# Tuning a minibinder against the RayT transposase

A tryptophan on one helix of RayT, the REP element-mobilizing transposase from Lentisphaerota, is the landmark of this binding site. Nearby lie a target strand and a second helix, both within reach of a 65-residue minibinder. All structures and binding outcomes here come from computation, and none has been measured.

Target: MSYTRLMYHIVFRTKRSIPALSVEHETSFYSYVWGIIKNKKSVLYRIGGMPDHVHILIDLHPSLSLSDFIREMKTATNGWLKDHHQEFPLFIGWGDGYAAFSYSLSEKDAIINYIINQKEHHKTVSFAEEYRQFIVANGCEVDERFFLND

Starting binder: DDDDDNYTFFAVIRYYDKYGNRWTVAVFSESKKEVIKAFEAEYAELNRSPDKKIISYKIGYFKNQ

Modelled complex:
């Protein structure tokens, strides 16, 4: 018997940061994402965000590559959201790319609290600023040539 | 417990941050106990934050297909 705990915090945005994830219907979208994760034998801890982006905290099944999992999820949810155009009329697709970082189980509550209590941004708060902070806080450098330019 | 295996439970909390941005956090599980524990923890954390204002919440379930 093998034992795994492969926890990831995944973030990606709607194309051009359009606020397309309608508040009135987002719970049905989140439920669809949960169904995908469950069908891939993985565990969803939290899902949420704002109308222009999604935060997912997951324990990924060890047989799955992270990149394939995210690509397949973005593909499936893209199709689902477009099929539900009446509920999500502003959705035209996901933005290119994603950010994903791994964490230990002992960090789970801290990550959940971080998602809930995101650091204050002065004057205005945009996805671009939150995303930059997330990437930098996890030890990566932002290449401005390719940052959110789709 | 067998009924838990036939149902998915969820909790959703919506809140404003300090700038008036609307956020959602949700949890889904086949374990009612896990969902309630998560809801209570998230609600308490949001409620004690001076910069967050809870708008609404929902705890519910649906039968697995």
């Amino acid at each position: 018997m093998s034992y795994t705990r492969l926890m990831y915090h995944i973030v990606f945005r709607t194309k051009r940061s359009i606020p397309a994830l309608s508040v009135e219907h987002e719970t049905s979208f989140y439920s669809y994402v949960w169904g995908i994760i469950k069908n891939k034998k993985s565990v969803l801890y939290r899902i949420g965000g704002m109308p222009d982006h999604v935060h997912i905290l997951i324990d990924l099944h060890p047989s799955l590559s992270l990149s394939d999992f995210i690509r397949e999820m973005k593909t499936a949810t893209n199709g689902w959201l477009k099929d539900h155009h009446q509920e999500f009329p502003l959705f035209i697709g996901w933005g290119d790319g994603y950010a994903a970082f791994s964490y230990s189980l002992s960090e789970k509550d801290a990550i959940i609290n971080y998602i809930i209590n995101q650091k204050e941004h002065h004057k205005t708060v945009s996805f671009a600023e939150e995303y930059r902070q997330f990437i930098v806080a996890n030890g990566c450098e932002v290449d401005e040539r390719f940052f959110l330019n789709d | 417990d067998d009924d838990d295996d036939n149902y998915t439970f969820f909790a959703v909390i919506r809140y404003y941050d300090k700038y008036g941005n609307r956020w959602t956090v949700a949890v889904f599980s086949e374990s009612k106990k896990e969902v309630i524990k998560a809801f209570e923890a998230e609600y308490a954390e949001l409620n004690r934050s001076p910069d967050k204002k809870i708008i609404s919440y929902k705890i519910g379930y649906f039968k697995n297909q």

The binder's second strand pairs with the target's strand, T24 with target G49 and A26 with target I47, while its F28 rests against the tryptophan, target W34. Each round modifies the incumbent, meaning the best design so far, and is compared with it.

## Round 1: R22L/A38Y/E45Y

R22L/A38Y/E45Y is expected to be a much weaker binder, and is dropped. In the starting design, binder R22 leans on target V23, helix residue A38 grazes target R46, and E45 lies against target N113. The variant has no reliable modelled placement, so its contacts cannot show which substitution is responsible.

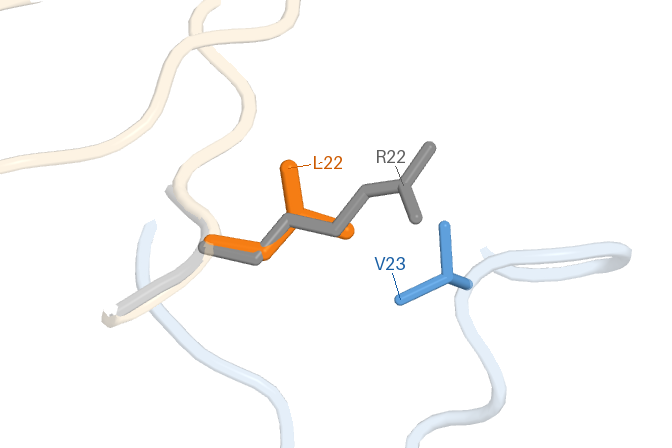
R22L near target V23, overlaid on the earlier pose, with the old side chain gray, the new one orange and target residues blue. Only one of the repeated predictions is pictured each time, with dashes for its possible hydrogen bonds; the discussion ignores those that don't recur across predictions.

## Round 2: R14H/F62Y

With R14H/F62Y, a much weaker binder is expected, so the incumbent stays. Binder R14 forms a salt bridge with target E26 and a hydrogen bond to target T27, whereas F62 only brushes target S31 and W34. Histidine is shorter and mostly uncharged, so it may lose that bridge, though the complex is too uncertain to check.

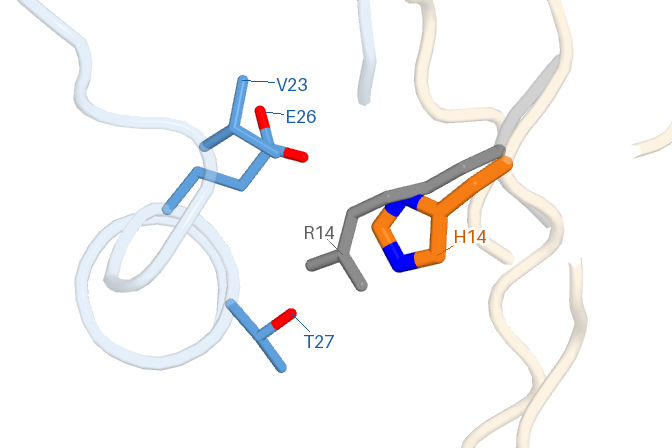
R14H overlaid on the earlier pose, beside target V23, E26 and T27.

## Round 3: R14H/S29K/K52A

R14H/S29K/K52A is expected to bind far more weakly and is set aside, again without a dependable pose. Binder S29 and K52 have only marginal contacts to lose, near target W34 and I116 to Q118 respectively. The recurrence of R14H casts suspicion on it, although it is never tested alone.

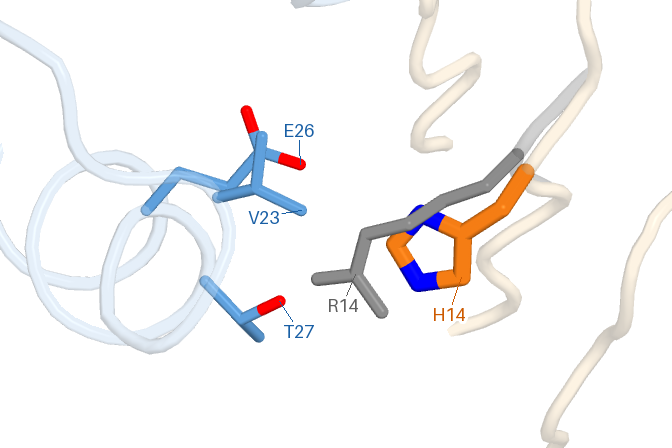
R14H with target V23, E26 and T27, superimposed on the earlier pose.

## Round 4: V27G/F62E

V27G/F62E gives what is expected to be a much weaker binder, and is discarded. Binder V27 skims target Y45 and R46, and F62 is similarly peripheral, so the old contacts explain little and the new ones cannot be trusted. Glycine may destabilize the pairing strand, or glutamate may be a poor neighbor for target W34.

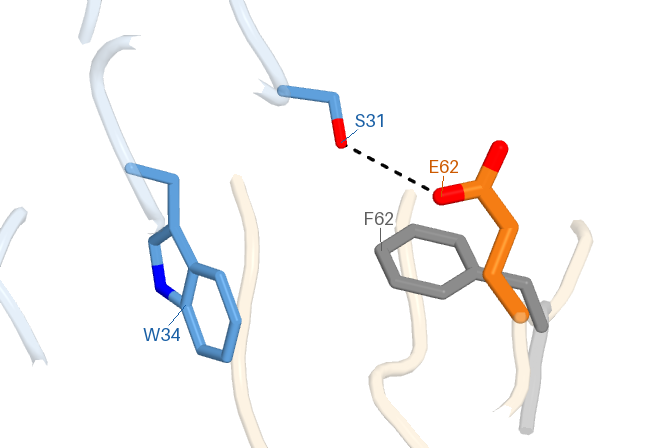
F62E beside target S31 and W34.

## Round 5: F28M

F28M alone is expected to make a much weaker binder, leaving the incumbent in place. The binder's phenylalanine nestles among target Y30, S31, W34 and I47, and with methionine no convincing complex emerges. Both are hydrophobic, which suggests that this patch needs the flat, rigid shape of a ring.

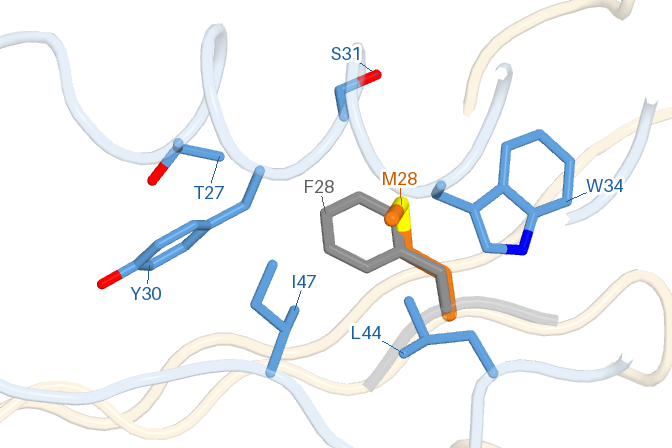
F28M overlaid on the earlier pose, among target Y30, S31, W34 and I47.

## Round 6: Y19D/R22Y

For Y19D/R22Y, the expectation is a far weaker binder, and neither substitution is kept. Binder Y19 lies along the target loop from E120 to V125 and hydrogen-bonds to the H122 backbone. Aspartate would shrink that surface and bring negative charge near target E120. However, binder R22, beside target V23, changes too, and no credible pose separates the effects.

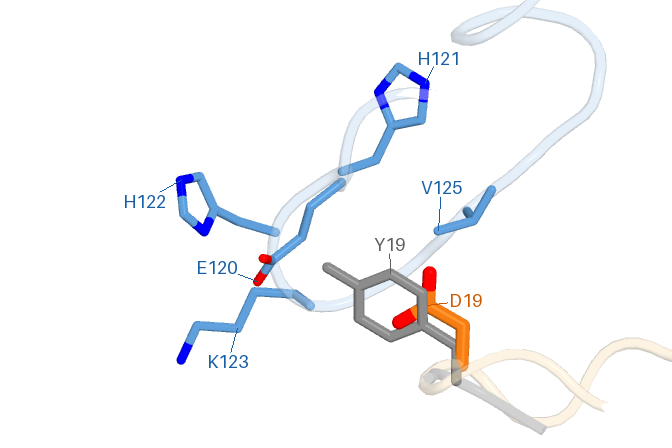
Y19D superimposed on the earlier pose, with target E120, H121, H122, K123 and V125.

## Round 7: K18R/F28M/A38S

K18R/F28M/A38S is also expected to be a much weaker binder and is rejected. Binder K18 touches target E120 and A38 is at the fringe of target R46, but their replacements cannot be placed reliably. F28M produces such a loss by itself, so little can be learned about the other two.

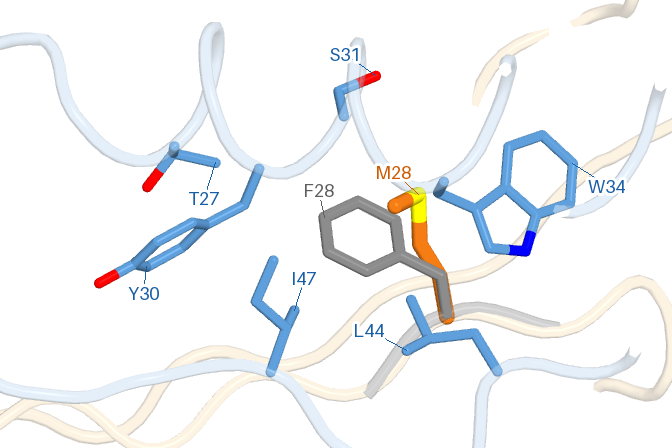
F28M laid over the earlier pose, near target Y30, W34, L44 and I47.

## Round 8: E42D

E42D is expected to be a stronger binder and becomes the incumbent. The shorter acid on the binder's helix retains the salt bridge to target R46 and the contact with target I116, while losing its packing against R46. Elsewhere, binder W23 reaches target H55 and binder F28 reaches target L44. Holding the same charge on a shorter arm may let the binder settle more snugly.

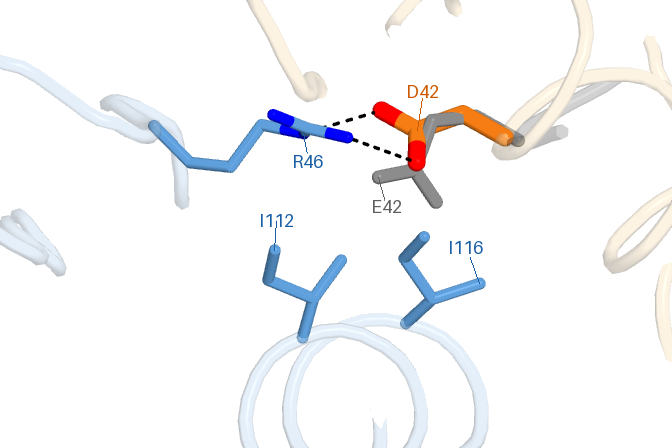
E42D with target R46, I112 and I116.

## Round 9: E45I/Y61S

Adding E45I/Y61S yields an expected stronger binder, and both substitutions carry forward. Binder E45 touches target N113 and hydrogen-bonds to target N117. Isoleucine gives up N117 but lies against N113 and target I116, a natural hydrophobic partner, and binder D42 now packs against target R46. Binder position 61 has no consistent target contact either way, making E45I the likelier, though unisolated, cause.

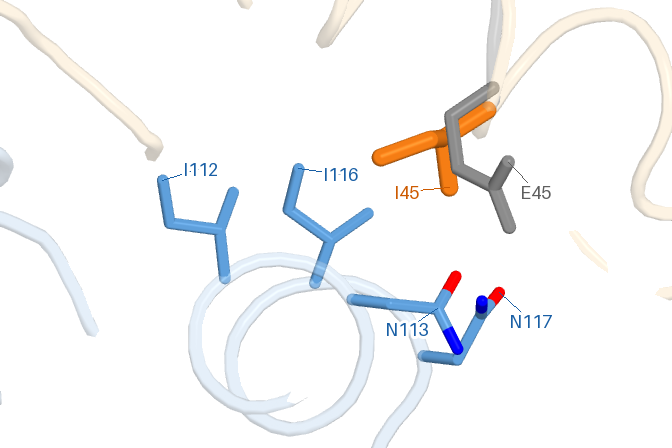
E45I beside target I112, N113, I116 and N117.

## Round 10: F28Y/E30D

F28Y/E30D is expected to be a comparable binder, so the incumbent stands. The binder's tyrosine preserves the ring's contacts and adds a hydrogen bond to the target T27 backbone, while D30 keeps the salt bridge to target K38 with less packing. Binder V12 gains contact with target T27, but binder R14 loses its hydrogen bond there and binder W23 leaves target E130. Gains and losses may cancel.

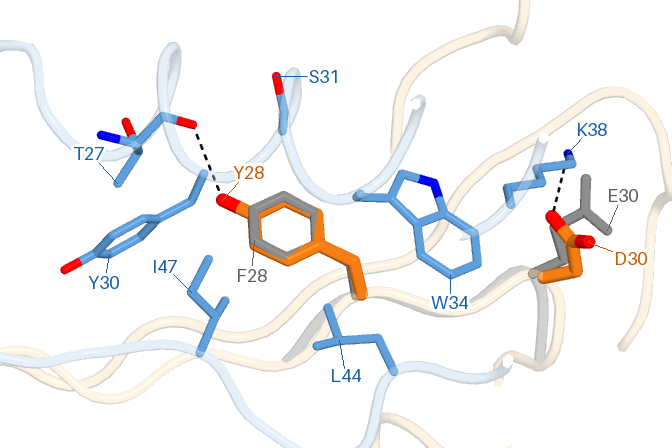
F28Y and E30D with target T27, Y30, W34 and K38.

## Round 11: A38I

A38I is expected to be a weaker binder and is not retained. Like alanine, the isoleucine only grazes target R46. Elsewhere, binder F10 gains target T27, but binder T8 loses a hydrogen bond to target W34, W23 loses target H53, and F28 loses target L44. The branched side chain perhaps shifts the binder without adding useful contact.

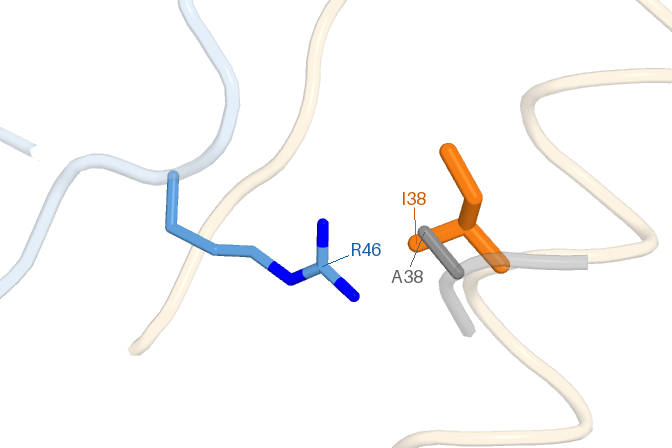
A38I next to target R46.

## Round 12: V25I/A41L/F62Y

V25I/A41L/F62Y is expected to make a stronger binder, and takes over as incumbent. Binder position 25 switches its contact from target I116 to target R46, and L41 just reaches target R46, D109 and I112. Binder Y62 hydrogen-bonds to target S31, using the hydroxyl phenylalanine lacks, and the binder's A38 backbone gains a hydrogen bond to target R46. The credit cannot be divided, but F62Y's presence here further implicates R14H in round 2.

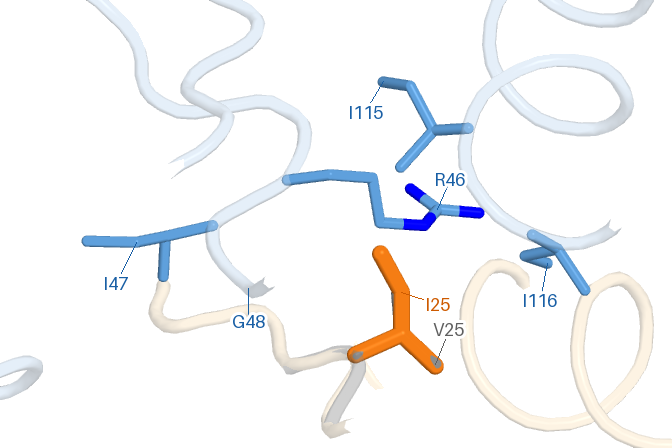
V25I with target R46, I47, G48, I115 and I116.

## Round 13: Y15K/A26V/K52I

From Y15K/A26V/K52I, a weaker binder is expected, and the incumbent remains. Binder K15 still hydrogen-bonds to the target I116 backbone but lacks tyrosine's packing there, and I52 forfeits lysine's hydrogen bond to the target N117 backbone. Binder V26 keeps the strand pairing and adds contact with target Y30, while W23 gains target H55 and I115. These gains apparently fall short, especially as binder F28, E30 and D42 also lose some packing.

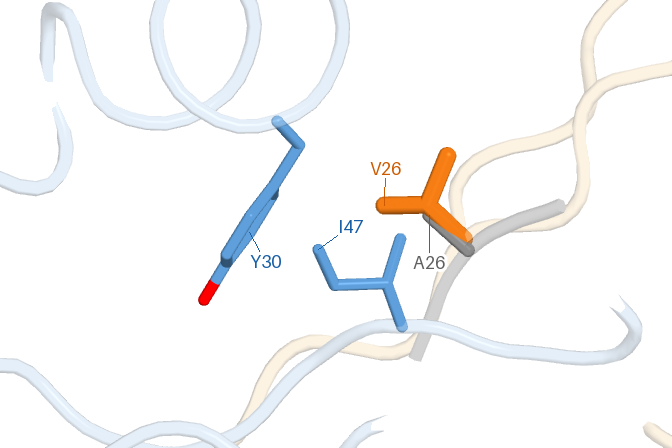
A26V beside target Y30 and I47.

## Round 14: V12W

V12W is expected to be neither a stronger nor a weaker binder, and is not adopted. The binder's valine scarcely reaches target T27, whereas tryptophan rests against it. Covering this small polar residue seems to bring little benefit.

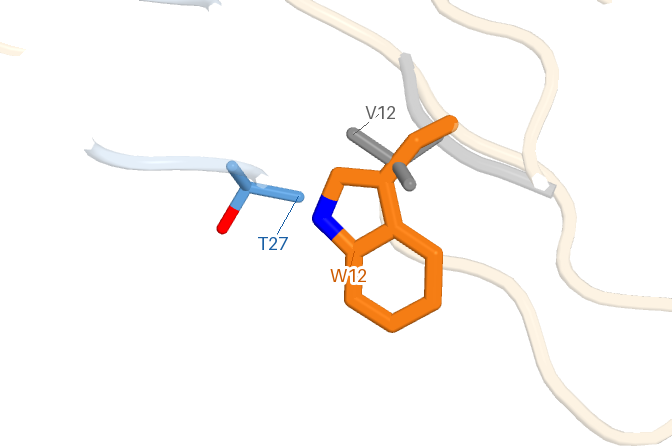
V12W next to target T27.

## Round 15: V27A/E30N

V27A/E30N leaves expected binding about level, so the incumbent is unchanged. Binder A27, like valine, only skims target Y45 and R46. Binder N30 replaces the salt bridge and packing at target K38 with a hydrogen bond, suggesting that a neutral polar partner is enough here.

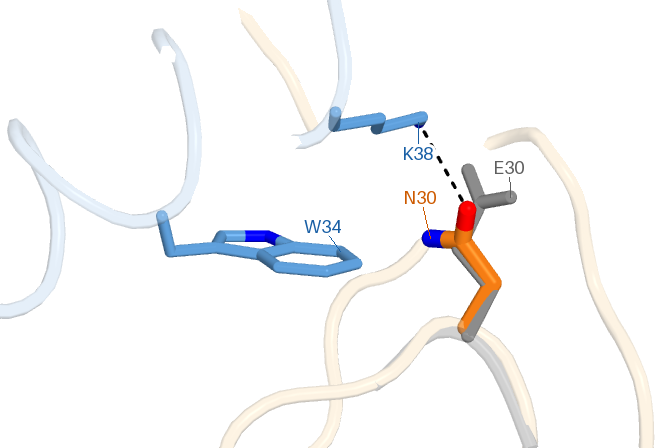
E30N with target W34 and K38.

## Round 16: F10Y/I59L

With F10Y/I59L, a similar binder is expected, and neither substitution is carried forward. Binder Y10 just grazes target T27, where phenylalanine has no consistent contact, and position 59 stays out of the interface. Binder R14 gains packing against target E26, without evident benefit.

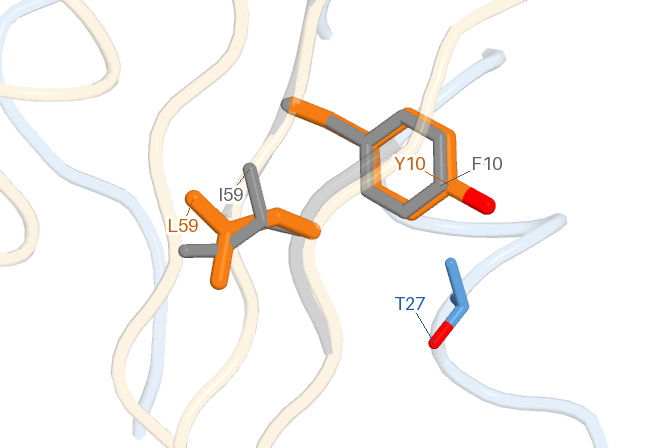
F10Y and I59L, with target T27.

## The resulting design

The best design comes from round 12 and carries V25I/A41L/E42D/E45I/Y61S/F62Y. It is expected to be a much stronger binder than the start, and its interface is predicted with confidence.

Final binder: DDDDDNYTFFAVIRYYDKYGNRWTIAVFSESKKEVIKAFELDYAILNRSPDKKIISYKIGSYKNQ

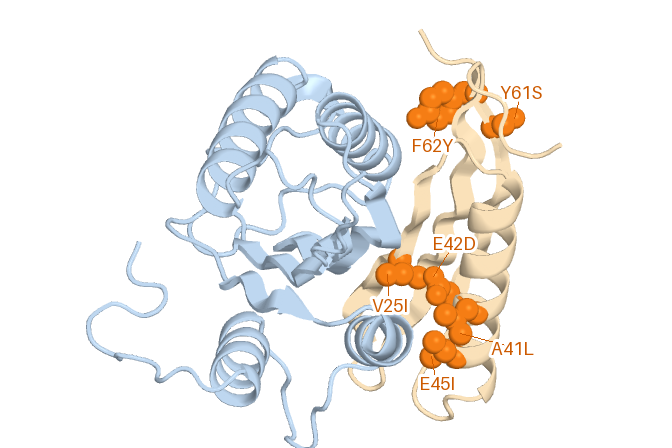
The final complex, with the target pale blue, the binder pale orange and side chains that differ from the start as orange spheres.

## What this target wants

The predictions favor a binder strand paired with target I47 and G49 through positions 26 and 24, with an aromatic ring at 28 against target Y30 and W34. Binder W23 covers target M50 and H53, though it is never varied. On the binder's helix, they favor aspartate at 42 for target R46, a small alanine at 38, and probably isoleucine at 45 against target I116. Binder I25, L41 and Y62 are supported as a set.

The models also favor keeping binder R14 for target E26, Y19 along the target loop, and Y15 and K52 near target I116 and N117, although each is changed only in combination. Binder position 30 appears to accept an acid or an amide opposite target K38. The clearest things to avoid are methionine at binder position 28 and isoleucine at 38, while extra bulk near target T27 brings no predicted gain.